# Reading a minibinder's interface with an Mth938-like protein

The target, an Mth938-like domain-containing protein from Actinomycetes: MDVEDLGVGKDFKLYPSGGRPWDWSETGTRHSPGVQPDDVLELLAHGATTVVLSRGMQLQLQVDPRTLRLLEERGVTVHVAETTEAVQIYNDLATSGTAVAGLFHSTC

The starting binder, a minibinder of 85 residues: SRRITVRALFEMMLDPYVDPDGPYSERDRRAVLAIIDHIERNLPMSGRQRAVVEAFRRAVENDPGFKAAFDTFMADLEAAEAEES

In silico complex, binder last:
Amino acid sequence: MDVEDLGVGKDFKLYPSGGRPWDWSETGTRHSPGVQPDDVLELLAHGATTVVLSRGMQLQLQVDPRTLRLLEERGVTVHVAETTEAVQIYNDLATSGTAVAGLFHSTC
Amino acid sequence: SRRITVRALFEMMLDPYVDPDGPYSERDRRAVLAIIDHIERNLPMSGRQRAVVEAFRRAVENDPGFKAAFDTFMADLEAAEAEES
């Protein structure tokens, strides 16, 4: 079973230079304790100074406290939001020229 | 950085429900309708995008063949979004 009872959604990572599908099995991410440090390290490697983390439309995806500590230690601005709000935050920052990256989780 | 379009968001959220072989369960139909409602409620859309979404909603409510409706929906959103450029 993947990470959702209703099926497998298409999640993705976006960063200033591009993006790719986000496969949770690469780092062992699950809804709890959530987004892992290794999930965001790739975003920083692609030059992000701001990171947007979506929690899914139903807010089931958590963010592991270790991930938040890593971003704070690196001086990276973090936004955590429901996916539609996360998309809006990401788009506003990208349009303003910010080096923004994000993790986008579809439903749960 | 690239922008996430309304079309891309719908494609991401609906991908689990696309079935090339025909109709899908009533549970899936309800989930698709709930996704449509959520995005419409929370994301700004142009009048043309909104009309395309409404046509798709009607297709999902009335037509057992989701794949054809989905493909039409994706094409119509792409066209609506290109004209706003």
């Amino acid at each position: 079973m993947d990470v959702e009872d209703l099926g497998v959604g298409k999640d993705f990572k976006l960063y200033p230079s591009g993006g790719r599908p986000w496969d949770w099995s690469e780092t062992g991410t699950r809804h709890s304790p959530g987004v892992q440090p290794d999930d965001v390290l790739e975003l920083l490697a692609h030059g992000a100074t701001t990171v947007v983390l979506s929690r899914g439309m139903q807010l089931q995806l958590q963010v592991d406290p270790r991930t938040l500590r890593l971003l704070e230690e690196r001086g990276v601005t973090v936004h955590v939001a429901e996916t539609t709000e996360a998309v809006q935050i990401y788009n506003d920052l990208a349009t303003s020229g910010t080096a923004v990256a994000g993790l986008f989780h579809s439903t749960c | 950085s690239r922008r996430i379009t309304v079309r891309a968001l719908f494609e991401m959220m609906l991908d689990p429900y696309v079935d090339p072989d025909g109709p899908y369960s009533e549970r899936d139909r309800r989930a698709v309708l709930a996704i449509i409602d959520h995005i419409e409620r929370n994301l700004p859309m142009s009048g043309r995008q909104r009309a395309v979404v409404e046509a798709f909603r009607r297709a999902v409510e009335n037509d057992p063949g989701f794949k054809a409706a989905f493909d039409t929906f994706m094409a119509d959103l792409e066209a609506a979004e290109a004209e706003e450029s």

The site centres on a target helix that carries Thr83, Thr84, Val87, Gln88, Tyr90, Asn91, Asp92, Ala94 and Thr95. Nearby strands contribute the hydrophobic Phe12, Leu14 and Phe104, while loops supply Lys10, Met57, Glu82 and Ser106.

All structures and binding effects described here are computed, not measured. Each mutant is built from and compared with the running best, initially the starting binder.

## 1. Binder positions 3 and 42

With glycine in place of Arg3 and valine in place of Asn42, the mutant is expected to be a much weaker binder. Arg3, in the opening loop, grazes target Asn91 and Thr95. Asn42, in helix 2, rests on target Thr84 and makes a backbone hydrogen bond to Gln88. The mutant has no reliable pose, and the two mutations' effects cannot be separated.

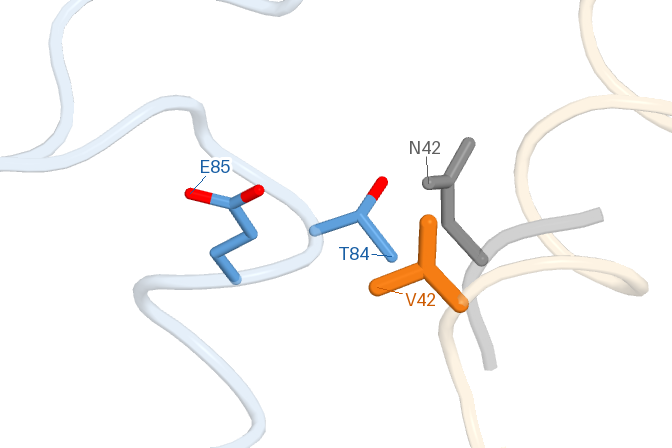
Valine in place of Asn42 near target Thr84 and Glu85, with the old side chain gray, the new one orange and target residues blue. Throughout, dashed lines are the polar contacts of just the one model drawn; some don't hold up in repeat predictions, and the text doesn't count them.

## 2. Binder position 38

Alanine in place of His38 is expected to make a far weaker binder. This helix 2 histidine lies against target Met57 and hydrogen-bonds to Glu82. A methyl group offers neither the ring's surface nor its polar nitrogens, which may explain why no convincing complex emerges.

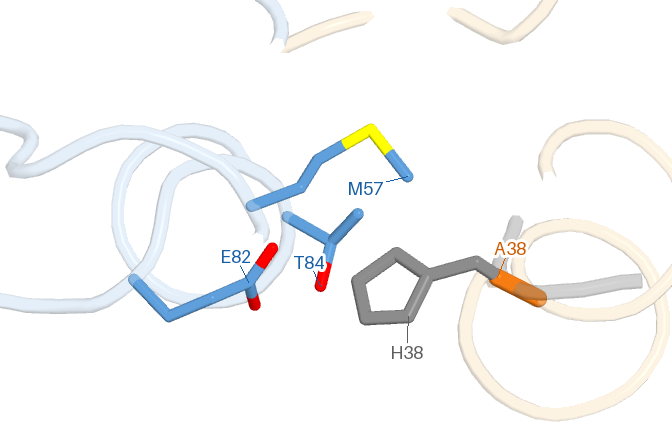
Alanine in place of His38, overlaid on the earlier pose, with target Met57, Glu82 and Thr84.

## 3. Binder position 9

A much weaker binder is predicted with serine in place of Leu9, in helix 1. Leucine only brushes target Thr83, Thr84 and Val87, yet the mutant's placement becomes uncertain. Small, polar serine may leave a gap at the interface or undermine the binder's own packing.

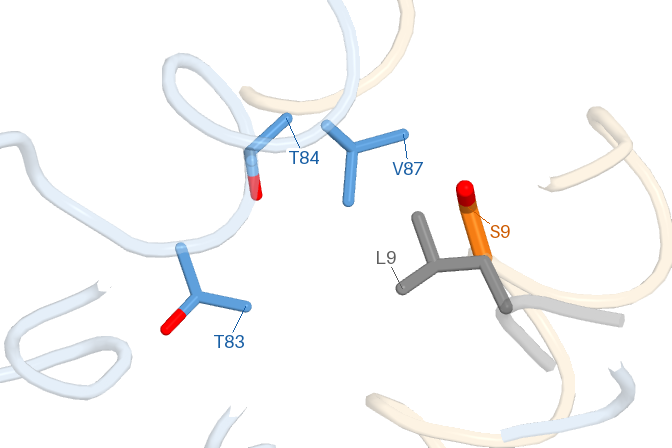
Serine in place of Leu9, with target Thr83, Thr84 and Val87.

## 4. Binder position 44

Arginine in place of Pro44 is expected to give a stronger binder, and becomes the running best. Proline, in the loop after helix 2, hardly meets target Gln88. Arginine lies against Gln88, makes a backbone hydrogen bond to it and forms a salt bridge with target Asp92. These gains apparently outweigh the loss of binder Asn42's backbone bond to Gln88.

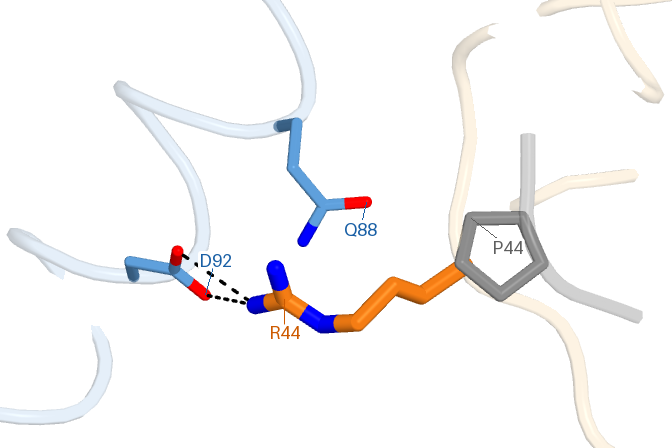
Arginine in place of Pro44, with target Gln88 and Asp92.

## 5. Binder position 4

With threonine in place of Ile4, we expect a far weaker binder. From the opening loop, isoleucine nestles among target Leu14, Val87, Tyr90 and Phe104, with a backbone hydrogen bond to Asn91. The mutant cannot be placed with confidence. Threonine is similarly branched, but probably too small and polar for this hydrophobic pocket.

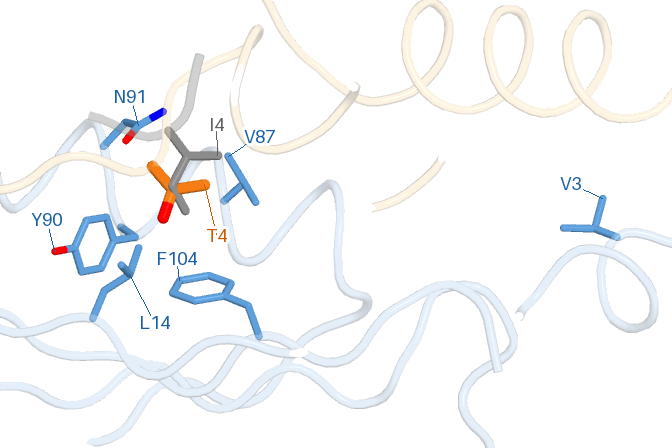
Threonine in place of Ile4, with target Val3, Leu14, Val87, Tyr90, Asn91 and Phe104.

## 6. Binder position 2

Lysine in place of Arg2 is expected to bind about equally well, so the running best stands. Both residues make a backbone hydrogen bond to target Tyr90, and lysine adds a salt bridge to target Asp5. Charge pairs can gain little where water competes for them, which may apply here.

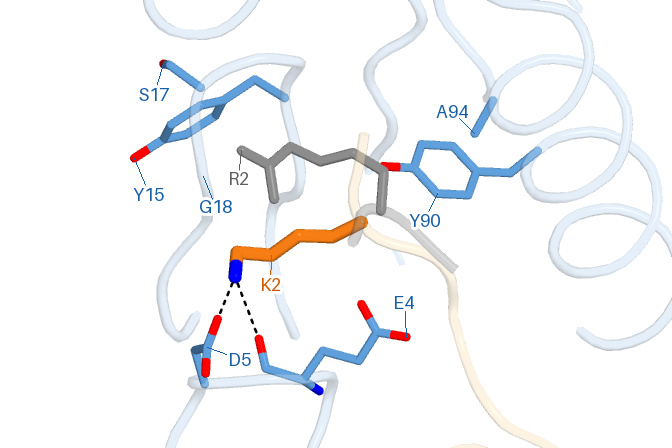
Lysine in place of Arg2, with nearby target residues including Asp5 and Tyr90.

## 7. Binder position 4

The mutant with methionine in place of Ile4 is expected to be a weaker binder. It retains contact with target Leu14, Val87 and Phe104 and the backbone bond to Asn91, but trades Tyr90 for Val3. Methionine costs less than threonine did, suggesting that the pocket needs hydrophobicity and also prefers isoleucine's compact, branched shape.

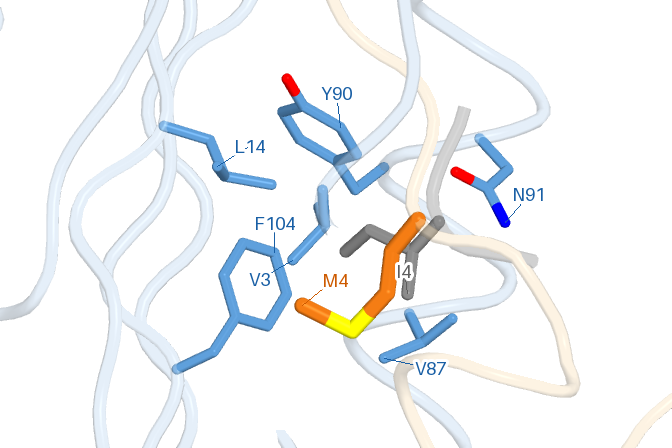
Methionine in place of Ile4, with target Val3, Leu14, Val87, Tyr90, Asn91 and Phe104.

## 8. Binder position 1

Predicted binding hardly changes with glutamine in place of Ser1, and the mutation is not kept. Serine has no persistent target contact in the running best, whereas glutamine reaches target Ala94. A small contact at a presumably mobile chain end seems to add little.

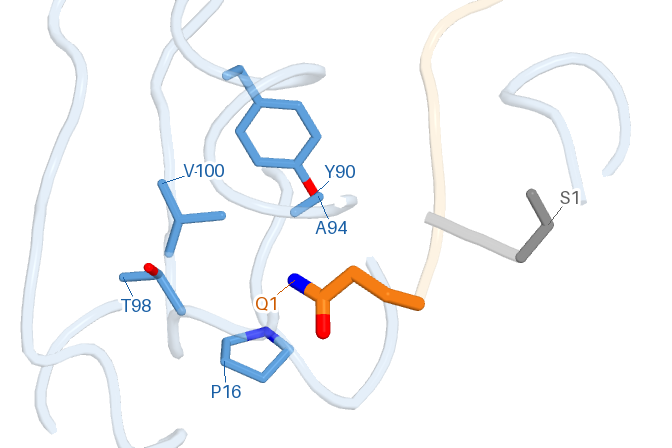
Glutamine in place of Ser1, with the old binder overlaid on the new pose, near target Tyr90 and Ala94.

## 9. Binder position 9

Phenylalanine in place of Leu9 is expected to produce a much weaker binder. The ring presses on target Thr84 and Val87, which leucine only skims. Binder His38 and Asn42 gain hydrogen bonds, but binder Met12 loses target Lys10, and Met13 loses target Thr83 and Ser106. The extra bulk may displace helix 1; together with serine, this points to a position that needs a medium-sized hydrophobic residue.

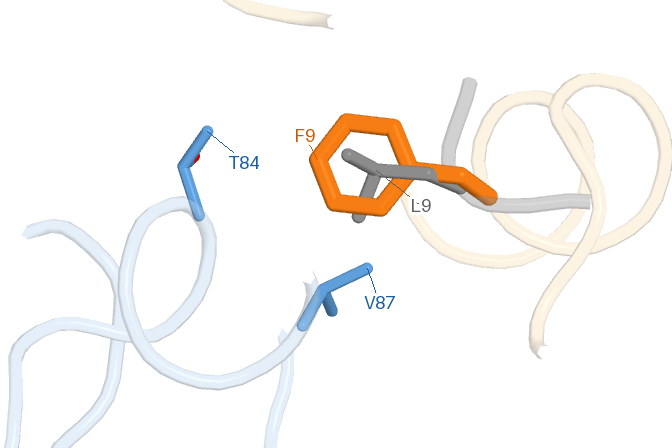
Phenylalanine in place of Leu9, with target Thr84 and Val87.

## 10. Binder position 42

We expect a far weaker binder from tryptophan in place of Asn42. Asparagine sits against target Thr84, while the mutant finds no dependable pose. The large indole ring may not fit between helix 2 and the target.

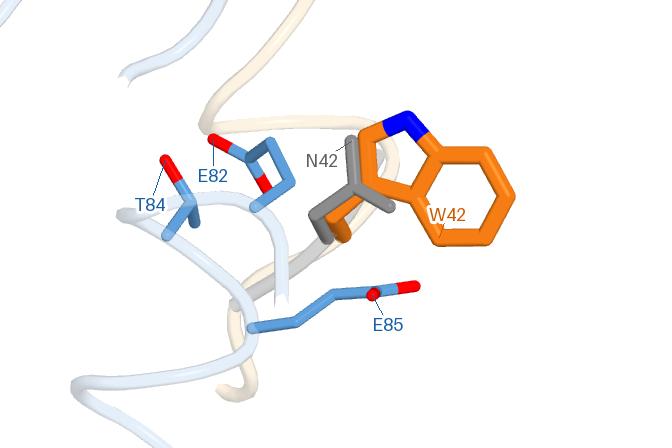
Tryptophan in place of Asn42, overlaid on the earlier pose, with target Glu82, Thr84 and Glu85.

## 11. Binder positions 15 and 42

Arginine in place of Asp15, together with alanine in place of Asn42, is expected to yield a weaker binder. In helix 1, aspartate's faint contact with target Lys10 gives way to arginine's contact with target Val8. Alanine still meets target Thr84, and binder His38 gains packing and a hydrogen bond there. However, binder Arg44 loses its hold on target Gln88 and Asp92. That loss may explain the result, though either mutation could be responsible.

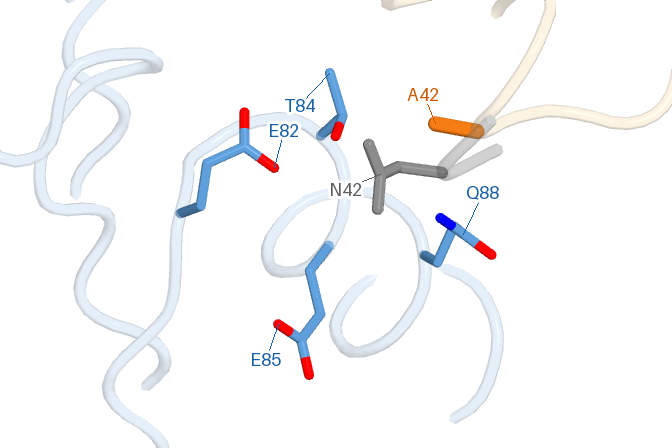
Alanine in place of Asn42, with target Glu82, Thr84, Glu85 and Gln88.

## 12. Binder positions 39 and 80

With valine in place of Ile39 and valine in place of Ala80, the mutant is expected to be a stronger binder. Both mutations join the running best. Position 39, in helix 2, grazes target Thr84 before and after; position 80, in helix 4, has no lasting target contact. Binder His38 now leans on Thr84, while binder Asn42 and Leu43 leave it. These shifts neither clearly explain the gain nor show which mutation provides it.

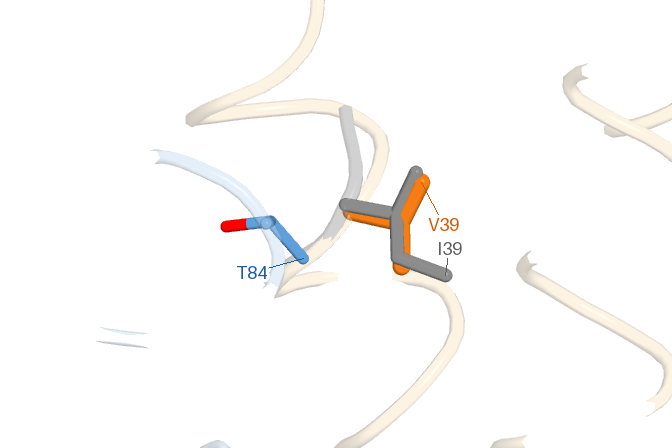
Valine in place of Ile39, with target Thr84.

## 13. Binder position 43

Methionine in place of Leu43 is expected to make a stronger binder, and is carried forward. In the running best, this loop leucine lies against target Gln88. Methionine spans both Gln88 and Thr84, although binder His38 gives up its Thr84 contact. The longer, flexible side chain plausibly follows the target helix's surface better.

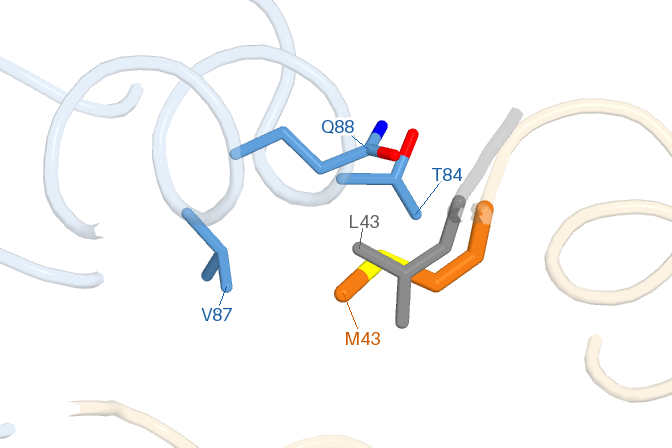
Methionine in place of Leu43, with target Thr84, Val87 and Gln88.

## 14. Binder position 40

With methionine in place of Glu40, expected binding is about the same, and the running best stays. Neither residue at this helix 2 position engages the target steadily. Binder Asp15 loses contact with target Lys10, at no evident cost.

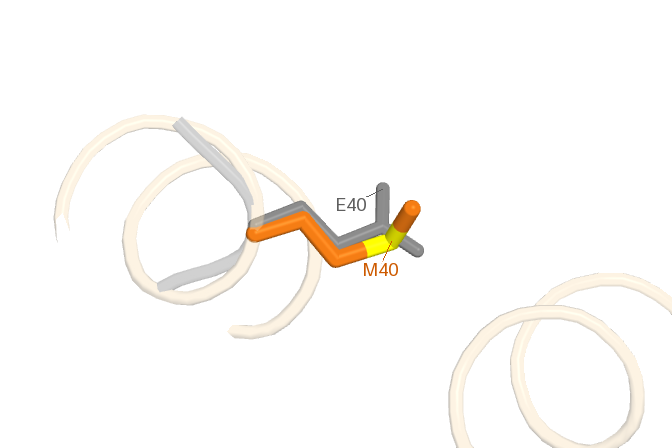
Methionine in place of Glu40, with no target residue close enough to draw.

## 15. Binder position 27

Glutamate in place of Arg27 is expected to be neither a stronger nor a weaker binder, and is set aside. The charge reverses, but this part of helix 2 makes no sustained target contact with either residue, which probably explains the tolerance.

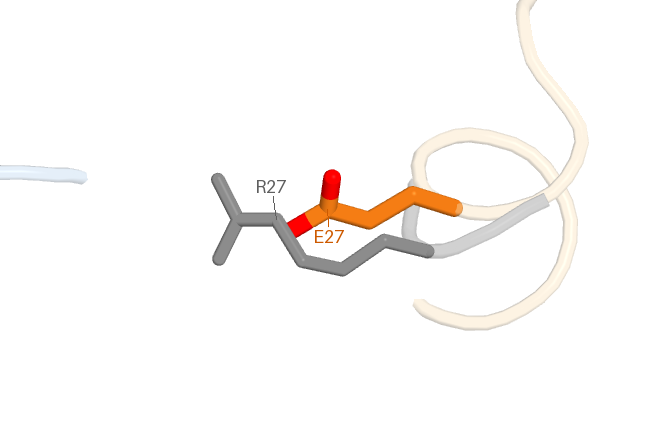
Glutamate in place of Arg27, with no target residue within drawing range.

## 16. Binder positions 34 and 40

Combining glutamate in place of Ala34 with methionine in place of Glu40 leaves predicted binding essentially unchanged, so neither is kept. Both helix 2 positions lack stable target contacts before and after. Since methionine alone was neutral, the added glutamate appears to matter little too.

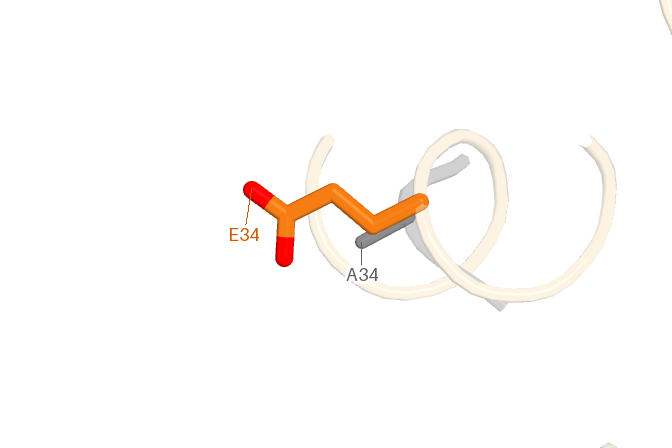
Glutamate in place of Ala34, with no target residue near enough to show.

## 17. Binder position 70

Tyrosine in place of Phe70 is expected to give a comparable binder, and is not adopted. Neither ring, in helix 4, has a steady partner on the target. Elsewhere, binder Arg2 meets target Leu14 and binder Arg44 adds a hydrogen bond to target Gln88, without apparent benefit.

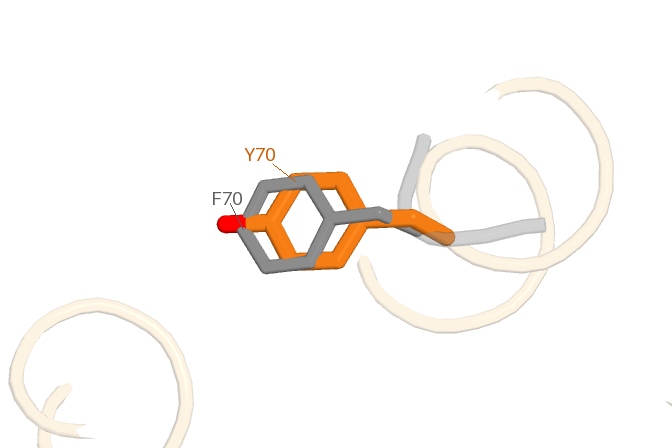
Tyrosine in place of Phe70, with no target residue close enough to include.

## 18. Binder position 2

Little change in binding is expected with histidine in place of Arg2, so arginine stays. Arginine now lies against target Gly18, whereas histidine makes a backbone hydrogen bond to target Tyr90. As with lysine, the side chain's identity seems to count for little.

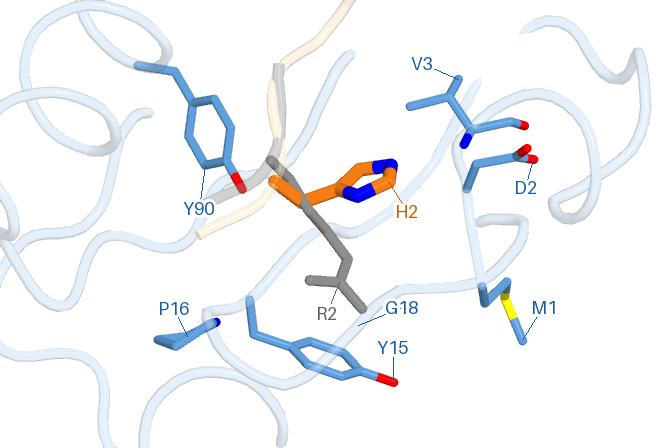
Histidine in place of Arg2, with nearby target residues including Gly18 and Tyr90.

## The resulting design

The overall best is mutant 13: SRRITVRALFEMMLDPYVDPDGPYSERDRRAVLAIIDHVERNMRMSGRQRAVVEAFRRAVENDPGFKAAFDTFMADLEAVEAEES

It carries valine in place of Ile39, methionine in place of Leu43, arginine in place of Pro44 and valine in place of Ala80. It is expected to be a much stronger binder than the starting design, and its interface is modelled with confidence.

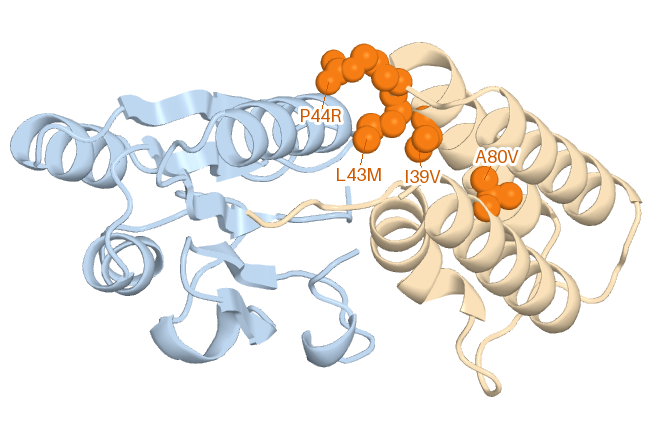
The final complex, with the target pale blue, the binder pale orange and side chains that differ from the start as orange spheres.

## What this target wants from a binder

The predictions favor a branched hydrophobic anchor, binder Ile4, in the pocket of target Leu14, Val87, Tyr90 and Phe104. They also favor histidine at binder position 38, offering a ring to target Met57 and a hydrogen bond to Glu82. Along the target helix, they prefer flexible Met43 across Thr84 and Gln88, and positively charged Arg44 reaching Asp92. Binder Met12 and Met13 cover the neighbouring surface around target Phe12, Met57 and Ser106, though neither was mutated.

Binder positions 1, 2, 27, 34, 40 and 70 tolerate the replacements tried. The two added valines are favored as a pair, for unclear reasons.

The predictions argue against polar threonine or unbranched methionine at binder position 4, and against trimming His38 to alanine. Position 9 is best left as leucine, avoiding both small polar and bulky aromatic residues. Asparagine is the safest choice at position 42: tryptophan is strongly disfavored, while valine and alanine were tried only alongside other mutations.